Target, a bacterial CdiA-CT RNase A domain-containing protein from Streptomycetaceae: MRTRSATYPDRETAQWATQQVVTANEQLIHRWLAQSTRARLSIEAAWPARQEPVGRVLLQAMMLAGREPVEVRAARVVLRRDPARPHGFAVHATFPIHL

Starting antibody Fv (heavy chain H: and light chain L:, each numbered sequentially): VH: QVQLVQSGAEVKKPGSSVKVSCKASGYTFTDYYMEWVRQAPGQGLEWMGIIGPRYSPTDYNQRFKGRVTITADESTSTAYMELSSLRSEDTAVYYCARGNPLRSNALDLWGQGTLVTVSS VL: DIVMTQTPLSLSVTPGQPASISCRSSQSLVDDLGDTYLHWYLQKPGQSPQLLIYEASNRASGVPDRFSGSGSGTDFTLKISRVEAEDVGVYYCMQSLDPPITFGQGTKLEIK

Structure prediction before any mutation:
Amino acid sequence: MRTRSATYPDRETAQWATQQVVTANEQLIHRWLAQSTRARLSIEAAWPARQEPVGRVLLQAMMLAGREPVEVRAARVVLRRDPARPHGFAVHATFPIHL
Amino acid sequence: QVQLVQSGAEVKKPGSSVKVSCKASGYTFTDYYMEWVRQAPGQGLEWMGIIGPRYSPTDYNQRFKGRVTITADESTSTAYMELSSLRSEDTAVYYCARGNPLRSNALDLWGQGTLVTVSS
Amino acid sequence: DIVMTQTPLSLSVTPGQPASISCRSSQSLVDDLGDTYLHWYLQKPGQSPQLLIYEASNRASGVPDRFSGSGSGTDFTLKISRVEAEDVGVYYCMQSLDPPITFGQGTKLEIK
């Protein structure tokens, strides 16, 4: 299932969702930094009960069927190892996802 | 000057161990991976293992079956690779190489190599 | 383990002519964000390897622009637009996606 577009509505929502994904995965991030040699970590979180969506997603199949993007309540963050940072990582990518 | 300087050549008997050092200078030692790659005479490159930045996580090529140990001393900016239970087929040049976490672990700086000869 | 296969294993090139080296992997080296875990090295005679290209297509600092890298998925190419005498040596591709990190067999470049 291929994503053609994924957009946050504004910077404030992007910052909130990104921080929530990082916070929700704190234990996994710590294990990654301490026990893994991989340069990247992919993490997710979802908020199905949230009143406002966090973004919009258009899948390839939806585009081919002429459908509009759907509103979503989940996000994915990809972290990169960045040892110069205080916490040892930085955000490499952040985007809403369709579950 | 950004460089990796390795310890000198060694001649070893089968069954013994060797410990090769790799001293880093000119950059922040704990910001990068350090990796070990060997090259048997006339052969290609073989990855041995890696020690990661900050928390010093390690991973090893299973081909060595626990014979390799990679360590680092932050206070001296020096990494070490120890290979135990040496055999004649371990005769090779051993390189340390710096892996860049921001460039998908590309090995962007290499030591001069250390020849280890194993013979009876 | 990800297997890296280089072709050709040996090349003899007239100075000023182009050269092309192929590297194929047993698994995709491109992740779902488009980041590529394929790198190229040159080992000149009697020297340590040196990084030429990182992430398939980015030249390392100090590498002449006659070197270029391309490819995606499992299929990658290093090109030298005009070979010079200083380009002699063995070229290796390397994957850094999954441990153990693995290299191609090497391609020896010689001048005719």
């Amino acid at each position: 299932m291929r994503t053609r577009s994924a957009t946050y509505p504004d910077r404030e929502t992007a910052q909130w969702a990104t921080q929530q994904v990082v916070t929700a995965n704190e234990q996994l991030i710590h294990r990654w930094l301490a026990q893994s040699t991989r340069a990247r970590l992919s993490i997710e979180a979802a908020w199905p009960a949230r009143q406002e969506p966090v973004g919009r997603v258009l899948l390839q199949a939806m585009m081919l069927a002429g459908r509009e993007p759907v509103e979503v309540r989940a996000a994915r963050v990809v972290l990169r190892r960045d040892p110069a940072r205080p916490h040892g990582f930085a955000v490499h990518a952040t985007f809403p996802i369709h579950l | 000057q950004v460089q990796l300087v390795q310890s000198g050549a060694e001649v070893k008997k089968p069954g013994s161990s060797v410990k090769v050092s790799c001293k880093a200078s000119g950059y922040t030692f704990t910001d990068y991976y350090m990796e070990w790659v060997r090259q048997a005479p006339g052969q290609g490159l073989e990855w041995m293992g890696i020690i990661g930045p900050r928390y010093s996580p390690t991973d090893y090529n299973q081909r060595f079956k626990g014979r390799v140990t990679i360590t680092a001393d932050e206070s001296t900016s020096t990494a070490y690779m120890e290979l135990s239970s040496l055999r004649s087929e371990d005769t090779a040049v051993y390189y340390c190489a710096r892996g860049n976490p921001l460039r998908s672990n590309a090995l962007d700086l290499w030591g001069q190599g250390t020849l280890v000869t194993v013979s009876s | 383990d990800i297997v890296m296969t280089q072709t050709p294993l040996s090349l003899s090139v007239t100075p000023g002519q182009p050269a092309s080296i192929s590297c194929r992997s047993s698994q995709s080296l491109v992740d779902d964000l488009g980041d590529t875990y394929l790198h190229w090295y040159l080992q000149k005679p009697g020297q340590s390897p040196q990084l030429l290209i990182y992430e398939a297509s980015n030249r390392a600092s100090g590498v002449p622009d006659r070197f270029s890298g391309s490819g995606s998925g499992t299929d990658f190419t290093l090109k030298i637009s005009r070979v010079e005498a200083e380009d002699v040596g063995v070229y290796y591709c390397m994957q850094s996606l999954d441990p153990p990190i693995t290299f191609g067999q090497g391609t020896k470049l010689e001048i005719k």

The structures and binding effects described here may be plausible, but all were computed rather than measured.

## Design 1: H:D31Y

H:Asp31, in CDR-H1, rested against target Pro83 and Ala84. With tyrosine there, the design ranked about the same, and the start remained the running best. The ring met the same two loop residues, so its extra bulk apparently found nothing more to use.

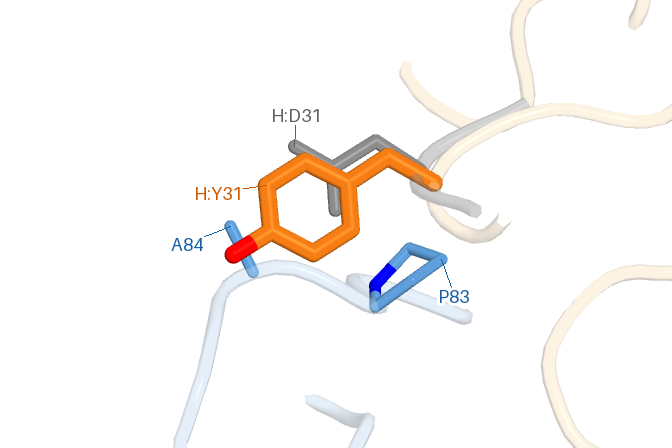
H:D31Y beside target Pro83 and Ala84, with the old side chain gray, the new one orange and target residues blue. The close-ups each come from a single predicted structure, whose polar contacts are dashed; the discussion ignores those that don't recur across predictions.

## Design 2: H:L102E

H:Leu102, in CDR-H3, lay against target Asp82. Glutamate made binding far less likely, by the model. No reliable pose emerged, but replacing a hydrophobic side chain with an acid beside another acid plausibly caused repulsion.

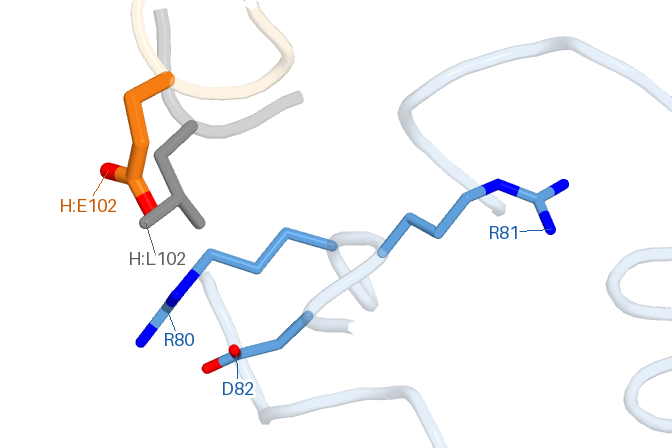
H:L102E with target Arg80, Arg81 and Asp82.

## Design 3: H:T30E

H:Thr30, in CDR-H1, only grazed target Pro83. The mutation to glutamate left the ranking essentially unchanged and was not kept. The new residue found no lasting partner, and H:Asp31 lost its contact with target Ala84, suggesting that this edge of the interface contributed little.

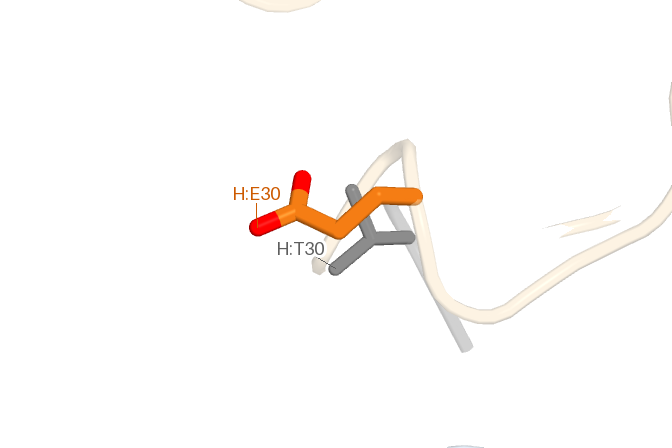
H:T30E, with no target residue near enough to draw.

## Design 4: H:S104R

H:Ser104, in CDR-H3, had marginal contact with target Arg40. The modelled interaction got much weaker with arginine, and the binder could not be placed with confidence. A long, positive side chain may have crowded the site or repelled the target's arginine.

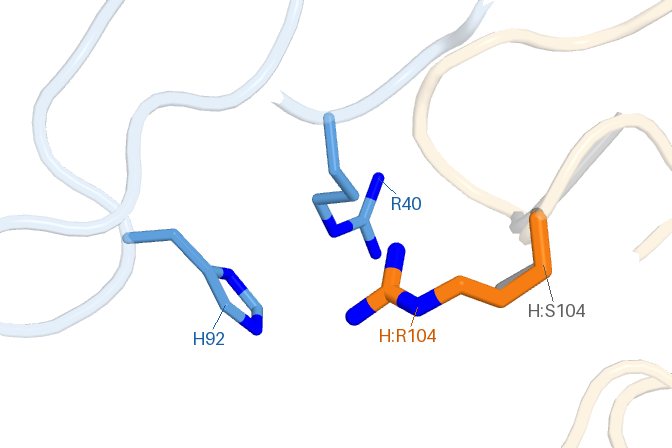
H:S104R laid onto the earlier pose, near target Arg40 and His92.

## Design 5: L:Y37E

L:Tyr37, in CDR-L1, also just brushed target Arg40. Glutamate in its place ranked far worse and gave no dependable pose. An acid near an arginine might look attractive, but any charge benefit apparently failed to make up for losing the tyrosine.

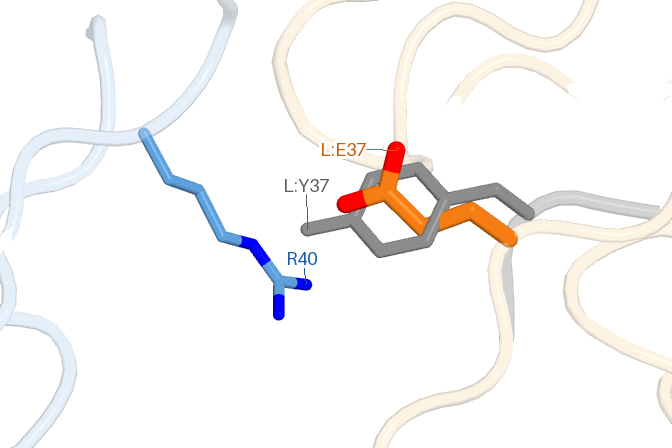
L:Y37E beside target Arg40.

## Design 6: H:P101W

H:Pro101, in CDR-H3, sat against target Arg81 and Pro83. By the model, the tryptophan design was far less likely to bind. Its pose was uncertain; the indole may have been too large, or the loop may have needed proline's rigidity.

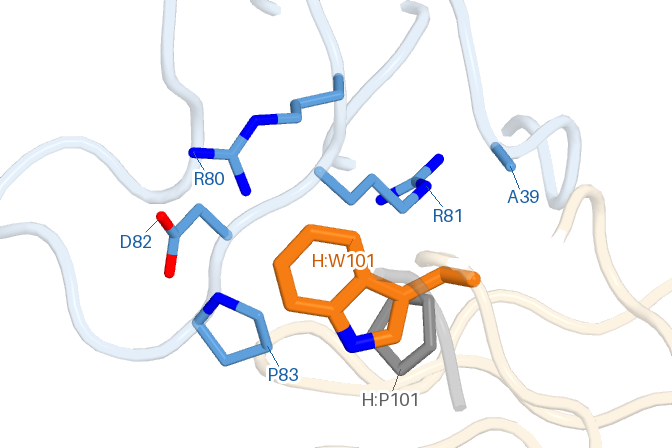
H:P101W with target Ala39 and Arg80 through Pro83.

## Design 7: H:P101Q

Glutamine next replaced the same proline against target Arg81 and Pro83. This design ranked worse, though by less than tryptophan. Again there was no trustworthy pose. Two such different replacements both losing suggested that proline's compact, constrained shape mattered, with bulk perhaps an added penalty.

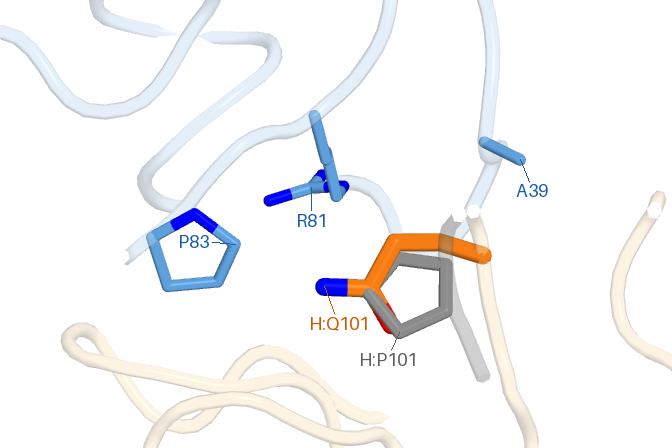
H:P101Q with target Ala39, Arg81 and Pro83.

## Design 8: H:D31I

H:Asp31, which touched target Pro83 and Ala84, became isoleucine. The modelled interaction got weaker, and its geometry was unresolved. Since tyrosine had been tolerated, lost charge was an unlikely explanation; isoleucine's branching next to the backbone may have suited the loop poorly.

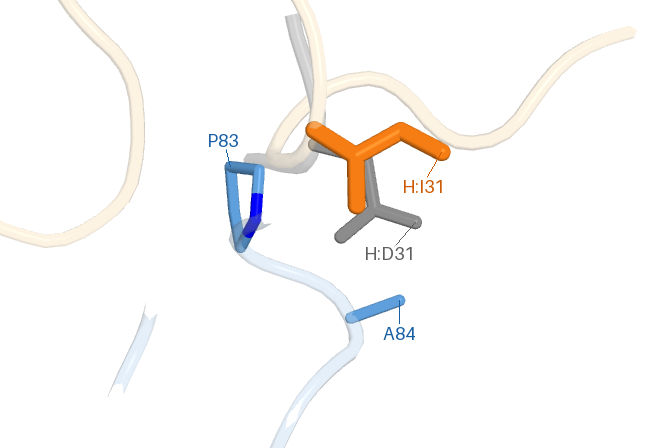
H:D31I beside target Pro83 and Ala84.

## Design 9: L:Y37G

Glycine removed the side chain of L:Tyr37, which had skimmed target Arg40. The ranking was far worse, with no settled pose. Together with the glutamate result, this suggested that the ring mattered beyond its sparse contact, perhaps by supporting neighboring binder loops.

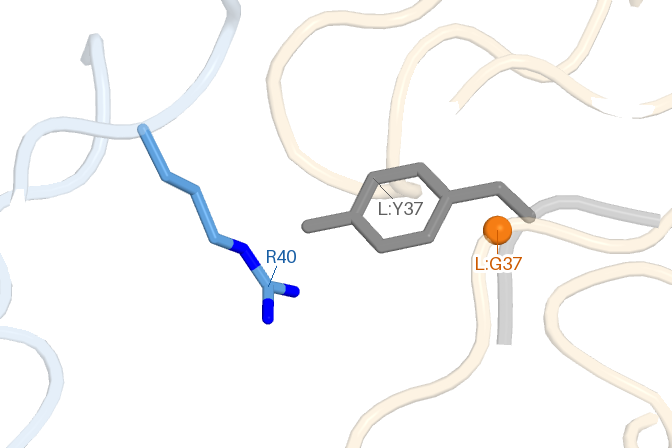
L:Y37G beside target Arg40.

## Design 10: L:L97E

L:Leu97, in CDR-L3, hydrogen-bonded to target Arg38 through its backbone. The glutamate design ranked better and became the running best.

L:Glu97 formed a salt bridge with target Arg38, and the pose shifted. L:Asp31 gained a salt bridge to the same arginine, while L:Leu33 gained packing and a backbone hydrogen bond with target Arg40. In exchange, H:Tyr33 lost its hydrogen bonds to the backbone of target Thr37 and Ala39, and H:Asp31 left target Ala84. Charge pairing probably drove the gain, although its effect could not be separated from the rearrangement.

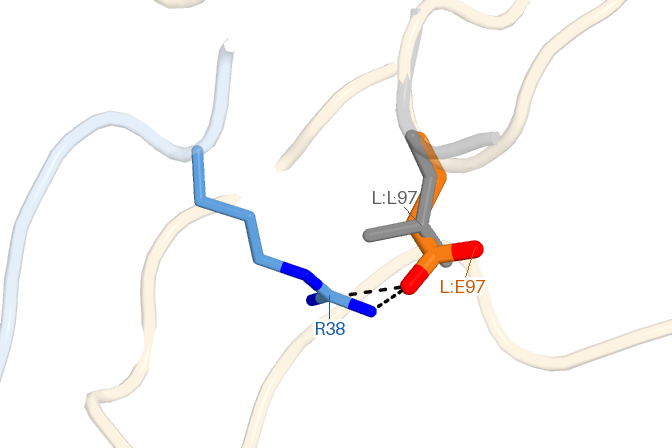
L:L97E beside target Arg38, with the old binder laid onto the new pose.

## Design 11: H:Y55Q

In the running best, H:Tyr55 of CDR-H2 leaned on target Leu33 and shared a backbone-to-backbone hydrogen bond with target Ala34. Glutamine left the design about as likely to bind, by the model, and was not retained. It made no steady contact, while L:Asp35 moved its packing from target Arg40 to Ala39. The tyrosine's contacts therefore seemed dispensable.

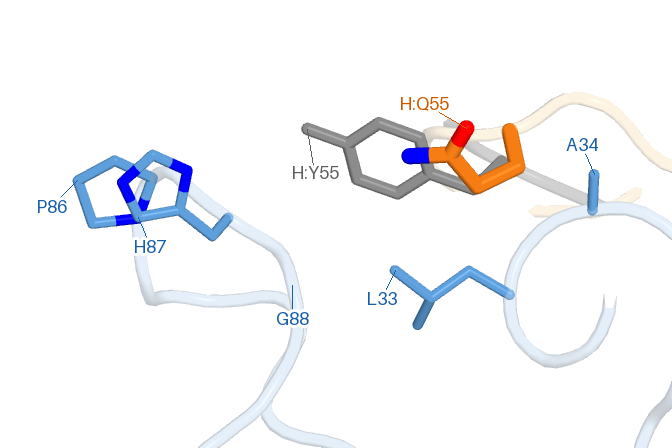
H:Y55Q with target Leu33, Ala34 and Pro86 through Gly88.

## Design 12: H:P57V

H:Pro57, in CDR-H2, contacted target Ala34 and Gln35 at the end of a helix. Valine made the modelled interaction much weaker and left the pose in doubt. It may have given up proline's backbone constraint without adding enough useful surface.

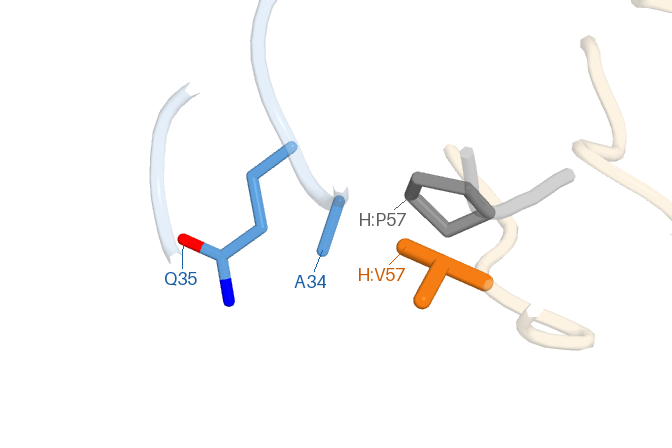
H:P57V beside target Ala34 and Gln35.

## Design 13: H:P57F

Phenylalanine next replaced the same proline against target Ala34 and Gln35. This design ranked far better, so H:P57F joined L:L97E in the running best.

The ring met the same two residues, and the packing of L:Asp35 moved from target Arg40 to Ala39. That move had brought no gain in design 11, so the contacts alone did not explain the result. A broad aromatic face may have covered the helix end better than either proline or valine.

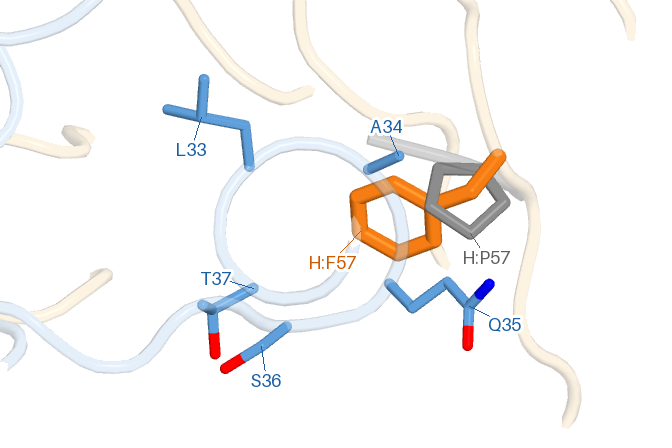
H:P57F with target Leu33 through Thr37.

## Design 14: H:G52N

H:Gly52, in CDR-H2, had no consistent target contact. With asparagine the modelled interaction got stronger, and the mutation was added to the running best. H:Asn52 hydrogen-bonded to the backbone of target Leu33, and H:Leu102 gained packing against target Arg81. The short amide probably supplied a polar anchor that glycine could not.

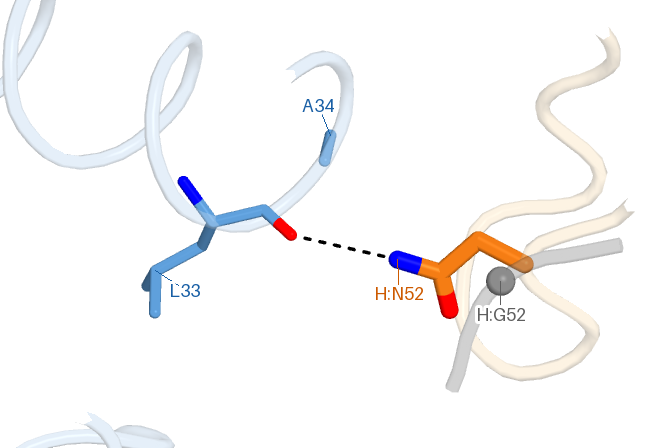
H:G52N beside target Leu33 and Ala34.

## Design 15: L:D31Q

L:Asp31, in CDR-L1, by now made only glancing contact with target Arg38. Glutamine made binding far less likely, by the model.

The new residue still grazed that arginine, but H:Asn52 lost its hydrogen bond, and H:Leu102 and H:Asn105 lost packing against target Arg81 and Thr37, respectively. New contacts of H:Phe57 with target Ser36 and L:Asp35 with target Arg40 did not compensate. The negative charge may have helped align the whole interface, even without a steady salt bridge.

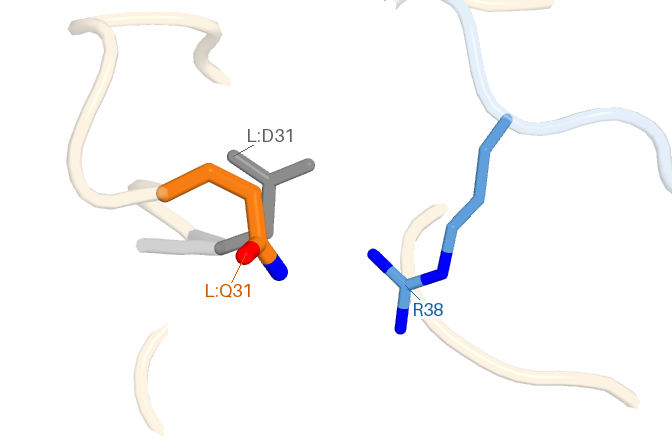
L:D31Q beside target Arg38.

## Design 16: H:Y33R

H:Tyr33, in CDR-H1, lay against target Thr37 and hydrogen-bonded to target Arg81. Arginine ranked about level with the running best and was not adopted.

It bonded to the backbone of target Ser36 but brought positive charge near target Arg81. The backbones of L:Ser96 and L:Glu97 gained hydrogen bonds to target Thr37, H:Arg54 gained packing with target Pro83, and L:Tyr37 lost packing with target Ala39. These gains and costs may have cancelled.

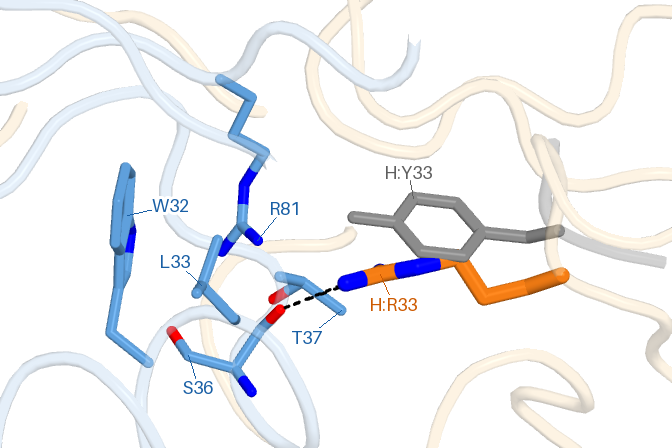
H:Y33R with target Trp32, Leu33, Ser36, Thr37 and Arg81.

## Design 17: H:Y33F

Phenylalanine removed the hydroxyl from H:Tyr33, the partner of target Thr37 and Arg81. The modelled interaction was about as strong as before, and the running best stood.

The ring stayed against target Thr37 without the bond to Arg81. H:Arg54 and L:Tyr37 changed as in design 16, and the L:Glu97 backbone gained a hydrogen bond to target Arg38. The hydroxyl's bond appeared either minor or replaceable.

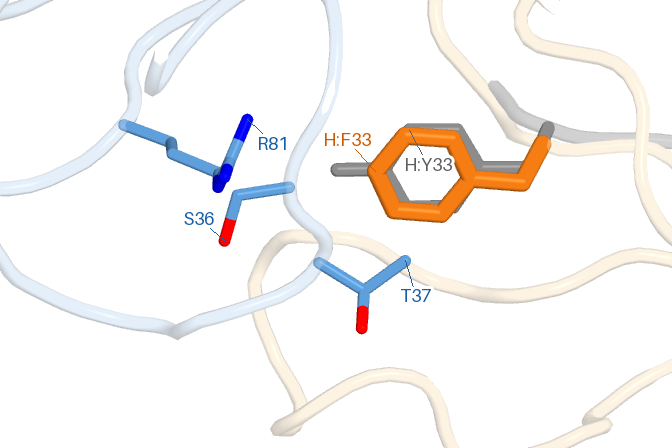
H:Y33F with target Ser36, Thr37 and Arg81.

## What the predictions favored

The overall best was design 14, carrying H:G52N/H:P57F/L:L97E, which ranked far better than the start and had a confidently predicted interface.

Final sequence: VH: QVQLVQSGAEVKKPGSSVKVSCKASGYTFTDYYMEWVRQAPGQGLEWMGIINPRYSFTDYNQRFKGRVTITADESTSTAYMELSSLRSEDTAVYYCARGNPLRSNALDLWGQGTLVTVSS VL: DIVMTQTPLSLSVTPGQPASISCRSSQSLVDDLGDTYLHWYLQKPGQSPQLLIYEASNRASGVPDRFSGSGSGTDFTLKISRVEAEDVGVYYCMQSEDPPITFGQGTKLEIK

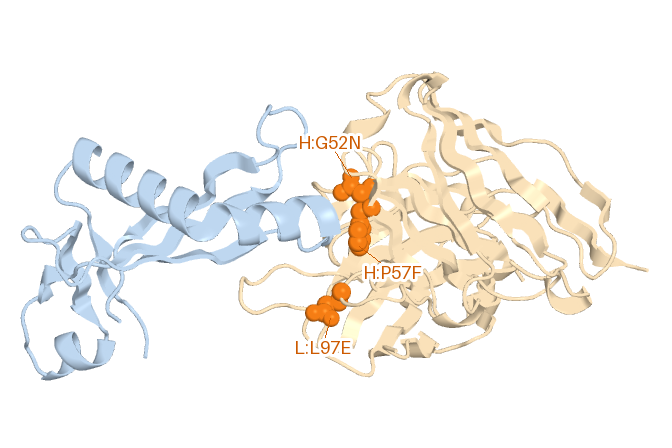
The final complex, with the target pale blue, the binder pale orange and the side chains of H:G52N/H:P57F/L:L97E as orange spheres.

The predictions favored acidic light-chain residues facing the target's arginines: L:Glu97 and L:Asp31 near target Arg38, alongside the untested salt bridge from L:Asp35 to target Arg40. At the helix end spanning target Leu33 to Gln35, they favored aromatic H:Phe57 and a hydrogen bond from H:Asn52. Against target Arg81 to Pro83, compact H:Pro101 and hydrophobic H:Leu102 outranked their replacements. H:Thr30, H:Tyr33 and H:Tyr55 tolerated the mutations tried, without gain.

The predictions disfavored an acid at H:102, arginine at H:104, the beta-branched residues tried at H:31 and H:57, and loss of the L:Tyr37 ring or the L:Asp31 charge. Sparse contact was a poor guide to tolerance: H:Ser104, L:Tyr37 and L:Asp31 hardly met the target when mutated, yet changing each made predicted binding much weaker.